Antibody Recognition of Ribonuclease VapC

The target was the bacterial ribonuclease VapC, the toxin of a toxin–antitoxin pair. Its site comprised helical surfaces and an adjoining loop, where hydrophobic side chains lay among charged groups and accessible backbone. The binder was an antibody Fv. No binding measurements enter this account; structures and outcomes alike were computed.

Target sequence: MTDDSRRVYVDTSALIALAFSEEESAAFEALIVANGCRVGAPTLVEVHNVLVGKLGEASGLAAMDRLTTTLDIEVVPFDESHFLLAASAFRRFGKGRDHPARLNFGDCLAYAVAKGAGAPLLYKGDDFGHTDLA

Starting design: VH: QVQLQESGGDLVKPGGSLRLSCAASGFAFSKYNMNWVRQAPGKGLEWLSSIQGNTGRTNYADSVKGRFTISRDNAKNSLYLQMNSLRAEDTAVYYCARMLWGIDQPGYFDYWGQGTLVTVSS VL: QSALTQPPSASGSPGQSVTISCTGTSSDVEDFDGISWYQQHPGKAPKLMIYEVSKRPSGVPDRFSGSKSGNTASLTVSGLQAEDEADYFCSSYLGGGRLVFGGGTKLTVL

Computed backbone of the complex, before any changes:
């Protein structure tokens, strides 16, 4: 598929669910196999930090390698257009704003790369469901 | 039904080049990691190279890195191995194989072709 | 040297059980990931017998079983039959998109 809007963008929450075989992991894996897997570079840093923090350096790095290799992850660079979208997402949906989405810093970065591509975002939990990505 | 068929095996002289092909059918070829594995006569299996379906990212065994190039054409459902600077020790049956992944249990070869023989000899 | 070590041969009589080992080295593999086993008859392509340590693909008899303890995976063939005479290879993921096979074990049915 050559159209970027057809590929699935994936948030930290979904990648962590996959890495730890949480209840949603089989459904997430099926969507990624069917549609490909794109992840913003900052989101991969967040995933790395969570895995190393939870598992220790050696085990966390091994888990990161397995995740990125198994999912055939295409890394999306983060640029100025993404910054503008992430800043807007914070003003509209951010934690501490009067809005049910309550996106944190990392959420706004994942939002931006998916929104910039006009593509769906794969996530766990309720936050993104209250945004215009839902 | 999944089918993999290798071709292009031949007799070549040391230092020569050869290009192997693998025709795939019965599955969504572009979604799968594809691999080359070889077996010298009377010897074991040696994994050589892989190529990802989506990104096209490649990996190589040290024994062939710099001499062999894996590639794919997803529009033609075809996998290739360009072999340069061939040596006598490259004499083997060459298999293409489809890899299937699990997040917690990566990498196994669920389908194999029948192989193509490459002989490197003066 | 392979990161996976198998005995070069194994044997048993019809009806008996044989276990083939596959041991990872500490320098290249800390834990086995996705250990799989392949059967190869002479002149034929390898056939997947066990994946993910202990799972059997459809069509593989339940007398083939796999297990793992520490850095050693095992393939057990129970109720040996003449057609089980073949070479058996284990395989594992090394990280960074690379894979490895063990050296292989020739199983002889006596």

Binder residues carry H: for the heavy chain or L: for the light, and target residues have no prefix. Numbering runs sequentially along each chain rather than by an antibody convention. At the start, CDR-H1 met A34, CDR-H2 gathered around D72, CDR-H3 lay against a surface including L18, E29, T70 and L71, and CDR-L3 hydrogen-bonded to D65 and T69. Each round altered the current lead, the best design up to that point, and was judged against it.

Round 1. H:W101N replaced a CDR-H3 tryptophan, which rested against T69 and T70, with a small polar amide. The computed verdict was destabilizing for binding, and the change was dropped. The variant could not be placed reliably on the target, so its contacts were unknown. Asparagine may have been a poor partner for the methyl groups of the two threonines.

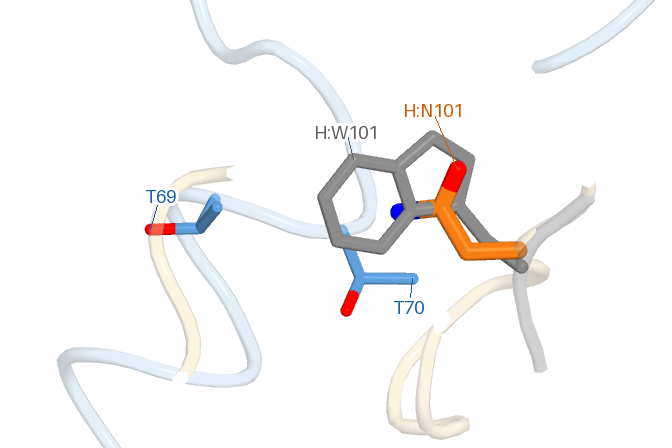
H:W101N laid onto the earlier pose, with the old side chain in gray, the new one in orange, and target residues T69 and T70 in blue. The close-ups each come from a single predicted structure, whose polar contacts are dashed; the discussion ignores those that don't recur across predictions.

Round 2. H:I103Y put an aromatic ring in place of the CDR-H3 isoleucine nestled among L18, E29, T70 and L71. If this change was made, binding was expected to be poorer, so isoleucine stayed. No dependable binding arrangement emerged. The largely hydrophobic patch probably accommodated a compact aliphatic group more readily than a longer, rigid ring bearing a hydroxyl.

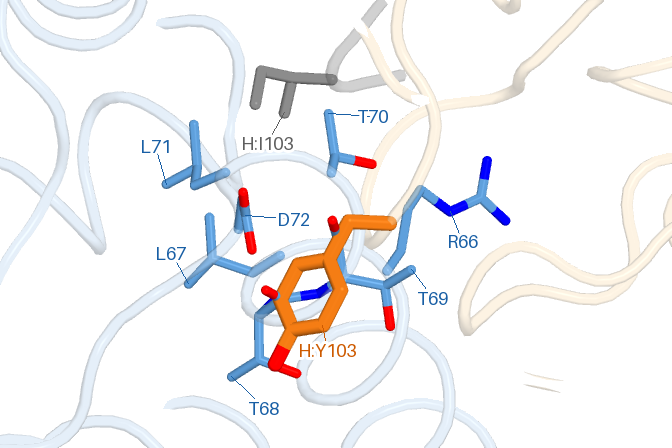
H:I103Y superimposed on the earlier pose, beside target residues R66 through D72.

Round 3. H:P106S exchanged the CDR-H3 proline that leaned on R66 for a more flexible serine. The bottom line was predicted binding about unaffected, and the current lead stood. Serine held no persistent contact, while H:N54 gained a hydrogen bond to the C37 backbone. The loss and gain may have offset each other, or both may have mattered little.

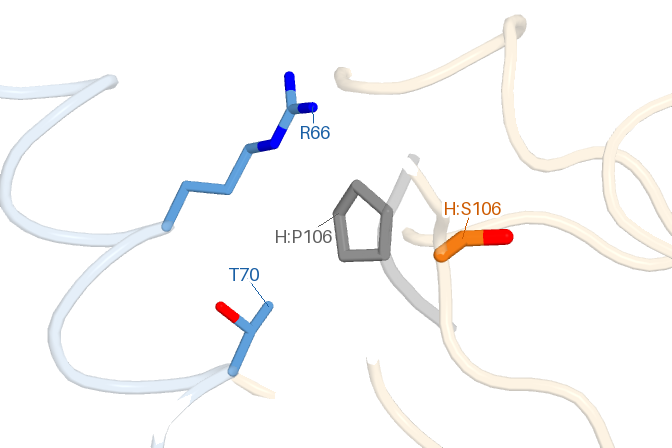
H:P106S with target residues R66 and T70.

Round 4. H:D104K reversed the charge of a CDR-H3 aspartate that hydrogen-bonded to S21 and, through its backbone, to R66. With lysine in place, the binder was predicted to outbind the current lead, and the change was carried forward. The backbone bond survived and the S21 bond disappeared, so the contacts did not explain the gain. One possibility was electrostatic: the acidic run E22, E23 and E24 directly follows S21 and might favor a positive neighbor.

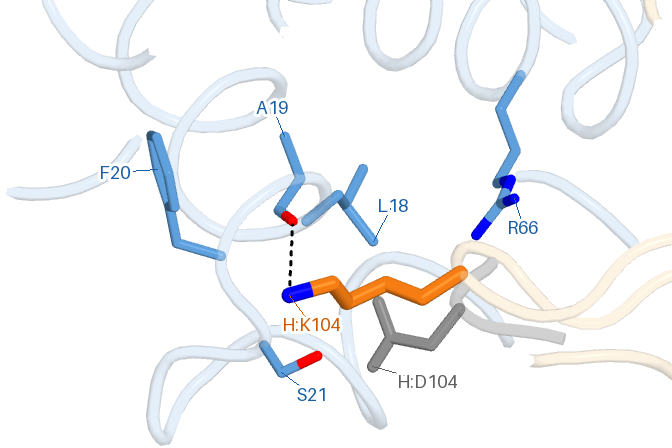
H:D104K with target residues L18, A19, F20, S21 and R66.

Round 5. L:G95I added a branched side chain to a CDR-L3 glycine that only grazed D65. The predicted outcome was a large loss of affinity, and glycine was retained. The variant's position on the target was uncertain. Isoleucine may have crowded the interface or disfavored a turn accessible to glycine, disturbing the neighboring backbone bond from L:G96 to D65.

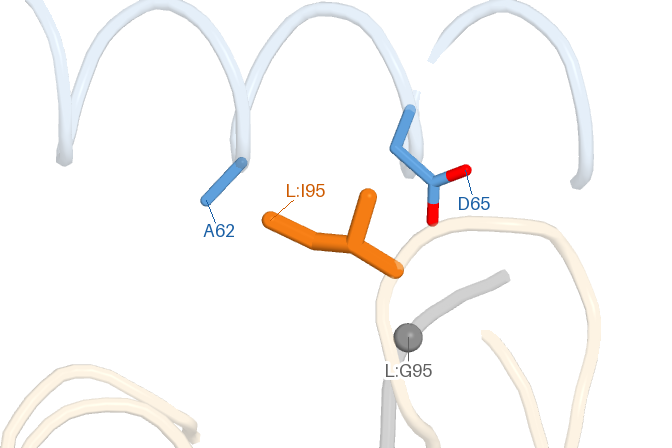
L:G95I with target residues A62 and D65.

Round 6. H:W101T substituted threonine for the CDR-H3 tryptophan lying against T69 and T70. The modelled verdict was roughly neutral for binding, and the current lead kept tryptophan. Threonine still touched T70, and hydrogen bonds appeared between H:K31 and the V33 backbone and between the H:I103 backbone and T70. A large ring thus seemed dispensable. Threonine's methyl group might have preserved packing that asparagine could not, although the two were tried in different leads.

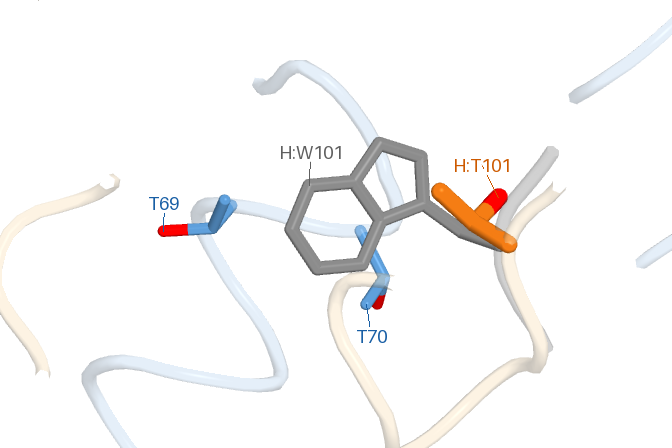
H:W101T with target residues T69 and T70.

Round 7. H:R57E and L:G96D introduced two acidic groups. The CDR-H2 arginine had hydrogen-bonded to the I73 backbone, and the CDR-L3 glycine had used its own backbone to bond with D65. If both changes were made, binding was expected to be far poorer, and neither was kept. No trustworthy complex was obtained. Carboxylates near D72, E74 and D65 could have been repelled, but the effects of the two changes could not be separated.

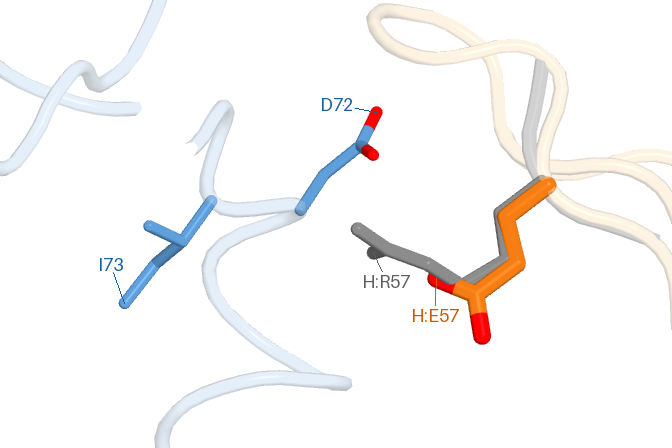
H:R57E laid onto the earlier pose, with target residues D72 and I73.

Round 8. H:T55Q came together with L:G95E. The CDR-H2 threonine had bonded to D72 through both backbone and side chain while touching D72 and E74; the CDR-L3 glycine had just brushed D65. The bottom line was much poorer predicted binding, and the pair was discarded. The binding geometry was unresolved. Glutamine may have been too long to reproduce the paired bonds, and glutamate may have strained the loop or repelled D65; either could have sufficed.

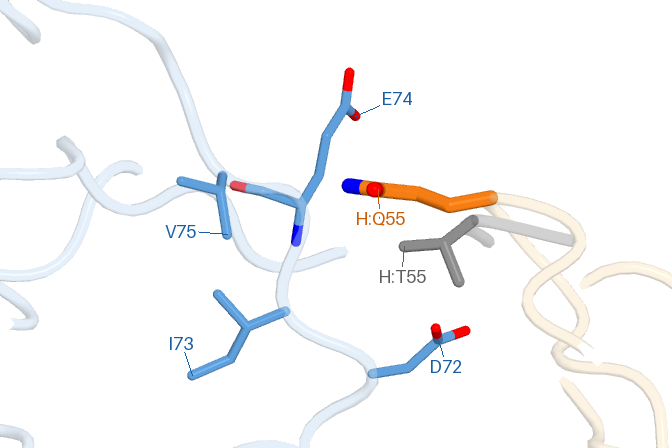
H:T55Q overlaid on the earlier pose, with target residues D72, I73, E74 and V75.

Round 9. L:Y93T shortened the CDR-L3 tyrosine that lay against D65 and hydrogen-bonded to it. With threonine in place, the binder was computed to underperform the current lead by a wide margin, so tyrosine remained. The variant found no convincing placement. Although both residues carry a hydroxyl, threonine presumably lacked the reach and packing surface supplied by the ring.

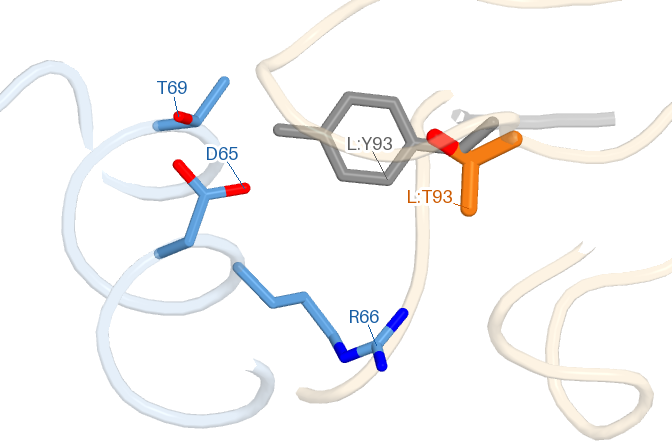
L:Y93T with target residues D65, R66 and T69.

Round 10. H:N54R placed arginine in CDR-H2, where asparagine had hydrogen-bonded to R7 and engaged D72 through packing and two hydrogen bonds. The predicted outcome was a gain of affinity, and the variant became the current lead. Arginine kept the bond from its own backbone to D72, lay across G36 and hydrogen-bonded to the backbones of V33 and A34. Carbonyls at the end of a helix suit a guanidinium group, and these bonds apparently outweighed the loss of asparagine's other contacts and of the H:K104 backbone bond to R66.

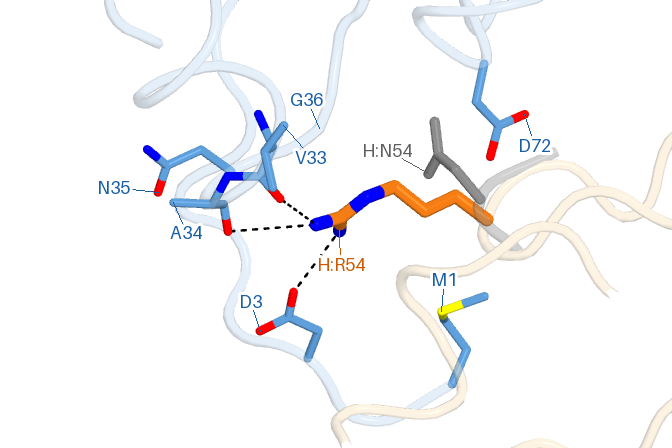
H:N54R with target residues including V33, A34, G36 and D72.

Round 11. H:R54K kept the positive charge but removed the guanidinium that bridged V33 and A34. The computed verdict was destabilizing for binding, and arginine stayed. Lysine preserved the G36 packing and the backbone bond to D72, yet made neither bond to the helix end. Charge alone therefore seemed insufficient; arginine's spread of hydrogen-bond donors probably made the difference.

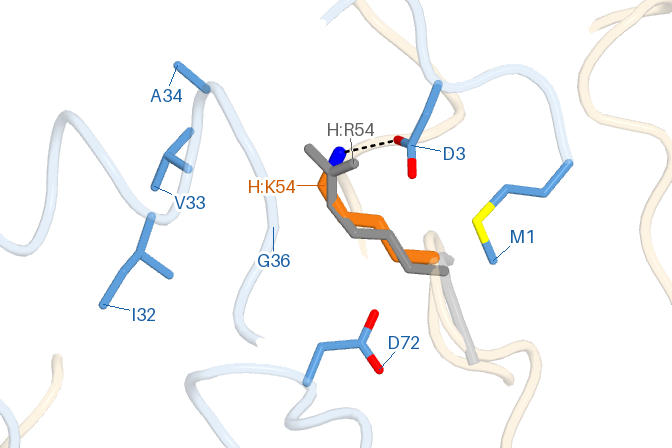
H:R54K with target residues including I32, V33, A34, G36 and D72.

Round 12. H:R54Y and L:G95I replaced the arginine contacting V33, A34, G36 and D72 and the glycine at the edge of D65. If the two were combined, binding was expected to be far poorer, and the current lead was unchanged. The modelled complex was too uncertain to assign contacts. Since L:G95I had caused a large predicted loss by itself, tyrosine's contribution could not be judged.

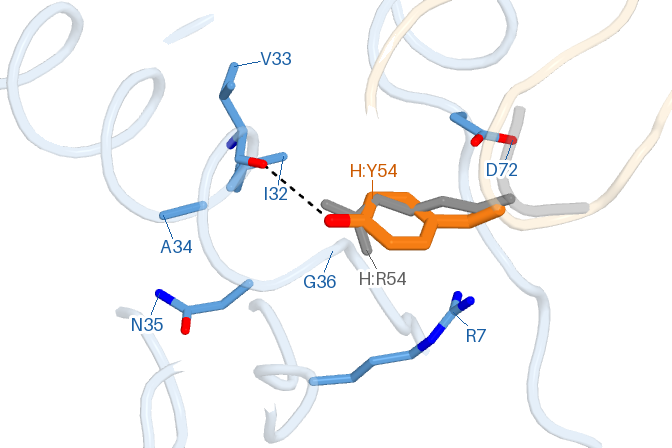
H:R54Y with target residues R7, I32 through G36, and D72.

Round 13. H:K31R in CDR-H1 was paired with H:G102S in CDR-H3. The lysine had made only glancing contact with V33 and A34, as had the glycine with T70. The bottom line was improved predicted binding, and both changes were carried forward. Arginine settled against V33 and A34, whereas serine still scarcely met T70. Closer packing was a plausible cause, but serine might also have steadied its loop, and neither change was tried alone.

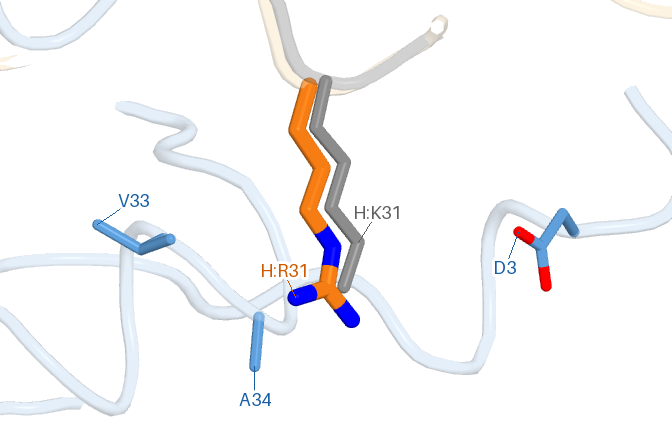
H:K31R with target residues D3, V33 and A34.

Round 14. H:S102H put an imidazole ring at the CDR-H3 position where serine skimmed T70. With histidine in place, the binder was predicted to underperform the current lead, and serine was kept. Histidine's contact with T70 was also marginal, and H:I103 gained packing against that residue, so the contacts left the loss unexplained. The loop may have favored a small residue here.

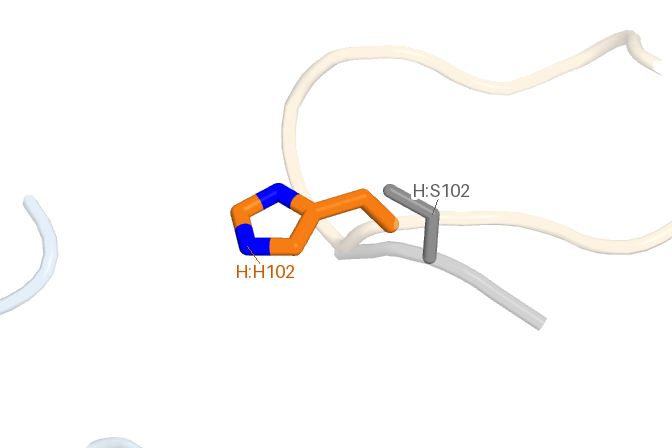
H:S102H, with no target residue near enough to be drawn.

The best design overall came from round 13 and carried H:K31R, H:N54R, H:G102S and H:D104K, with the light chain unchanged. Its predicted binding was far better than that of the starting design, and its interface was modelled with confidence.

Final design: VH: QVQLQESGGDLVKPGGSLRLSCAASGFAFSRYNMNWVRQAPGKGLEWLSSIQGRTGRTNYADSVKGRFTISRDNAKNSLYLQMNSLRAEDTAVYYCARMLWSIKQPGYFDYWGQGTLVTVSS VL: QSALTQPPSASGSPGQSVTISCTGTSSDVEDFDGISWYQQHPGKAPKLMIYEVSKRPSGVPDRFSGSKSGNTASLTVSGLQAEDEADYFCSSYLGGGRLVFGGGTKLTVL

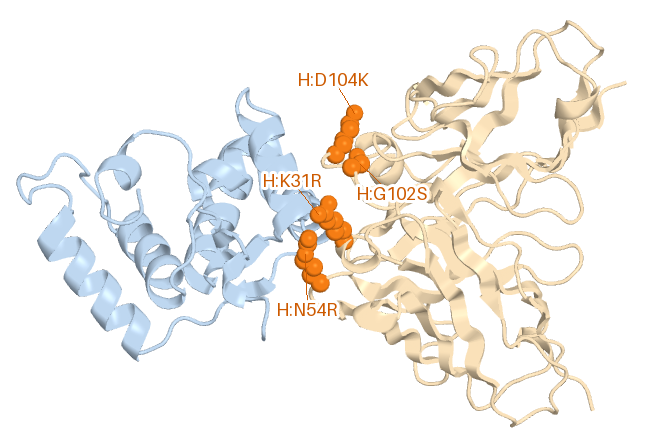
The whole final complex, with the target in pale blue, the binder in pale orange, and side chains that differ from the start as orange spheres.

The predictions favored a binder that combined hydrophobic packing with hydrogen bonds to the target's backbone. In CDR-H2, H:R54 reached V33 and A34 despite the like charge of nearby R7, H:T55 offered D72 a short hydroxyl side chain, and H:Q52 and H:R57 bonded to the backbones of T69 and I73, although these last three were never varied alone. In CDR-H3, aliphatic H:I103 suited L18 and L71, while H:W101 covered E29, V33, T70 and L71 at a position that had also tolerated threonine. H:K104 was preferred to aspartate, and H:R31 and H:S102 were favored as a pair. At D65, the preference was for the long aromatic donor L:Y93 beside the glycines L:G95 and L:G96.

The predictions disfavored asparagine in place of H:W101, the rings tried at H:S102 and H:I103, lysine in place of H:R54, shortening of L:Y93 and bulk at L:G95. Acidic groups near D65 also appeared best avoided, though that evidence came only from paired changes.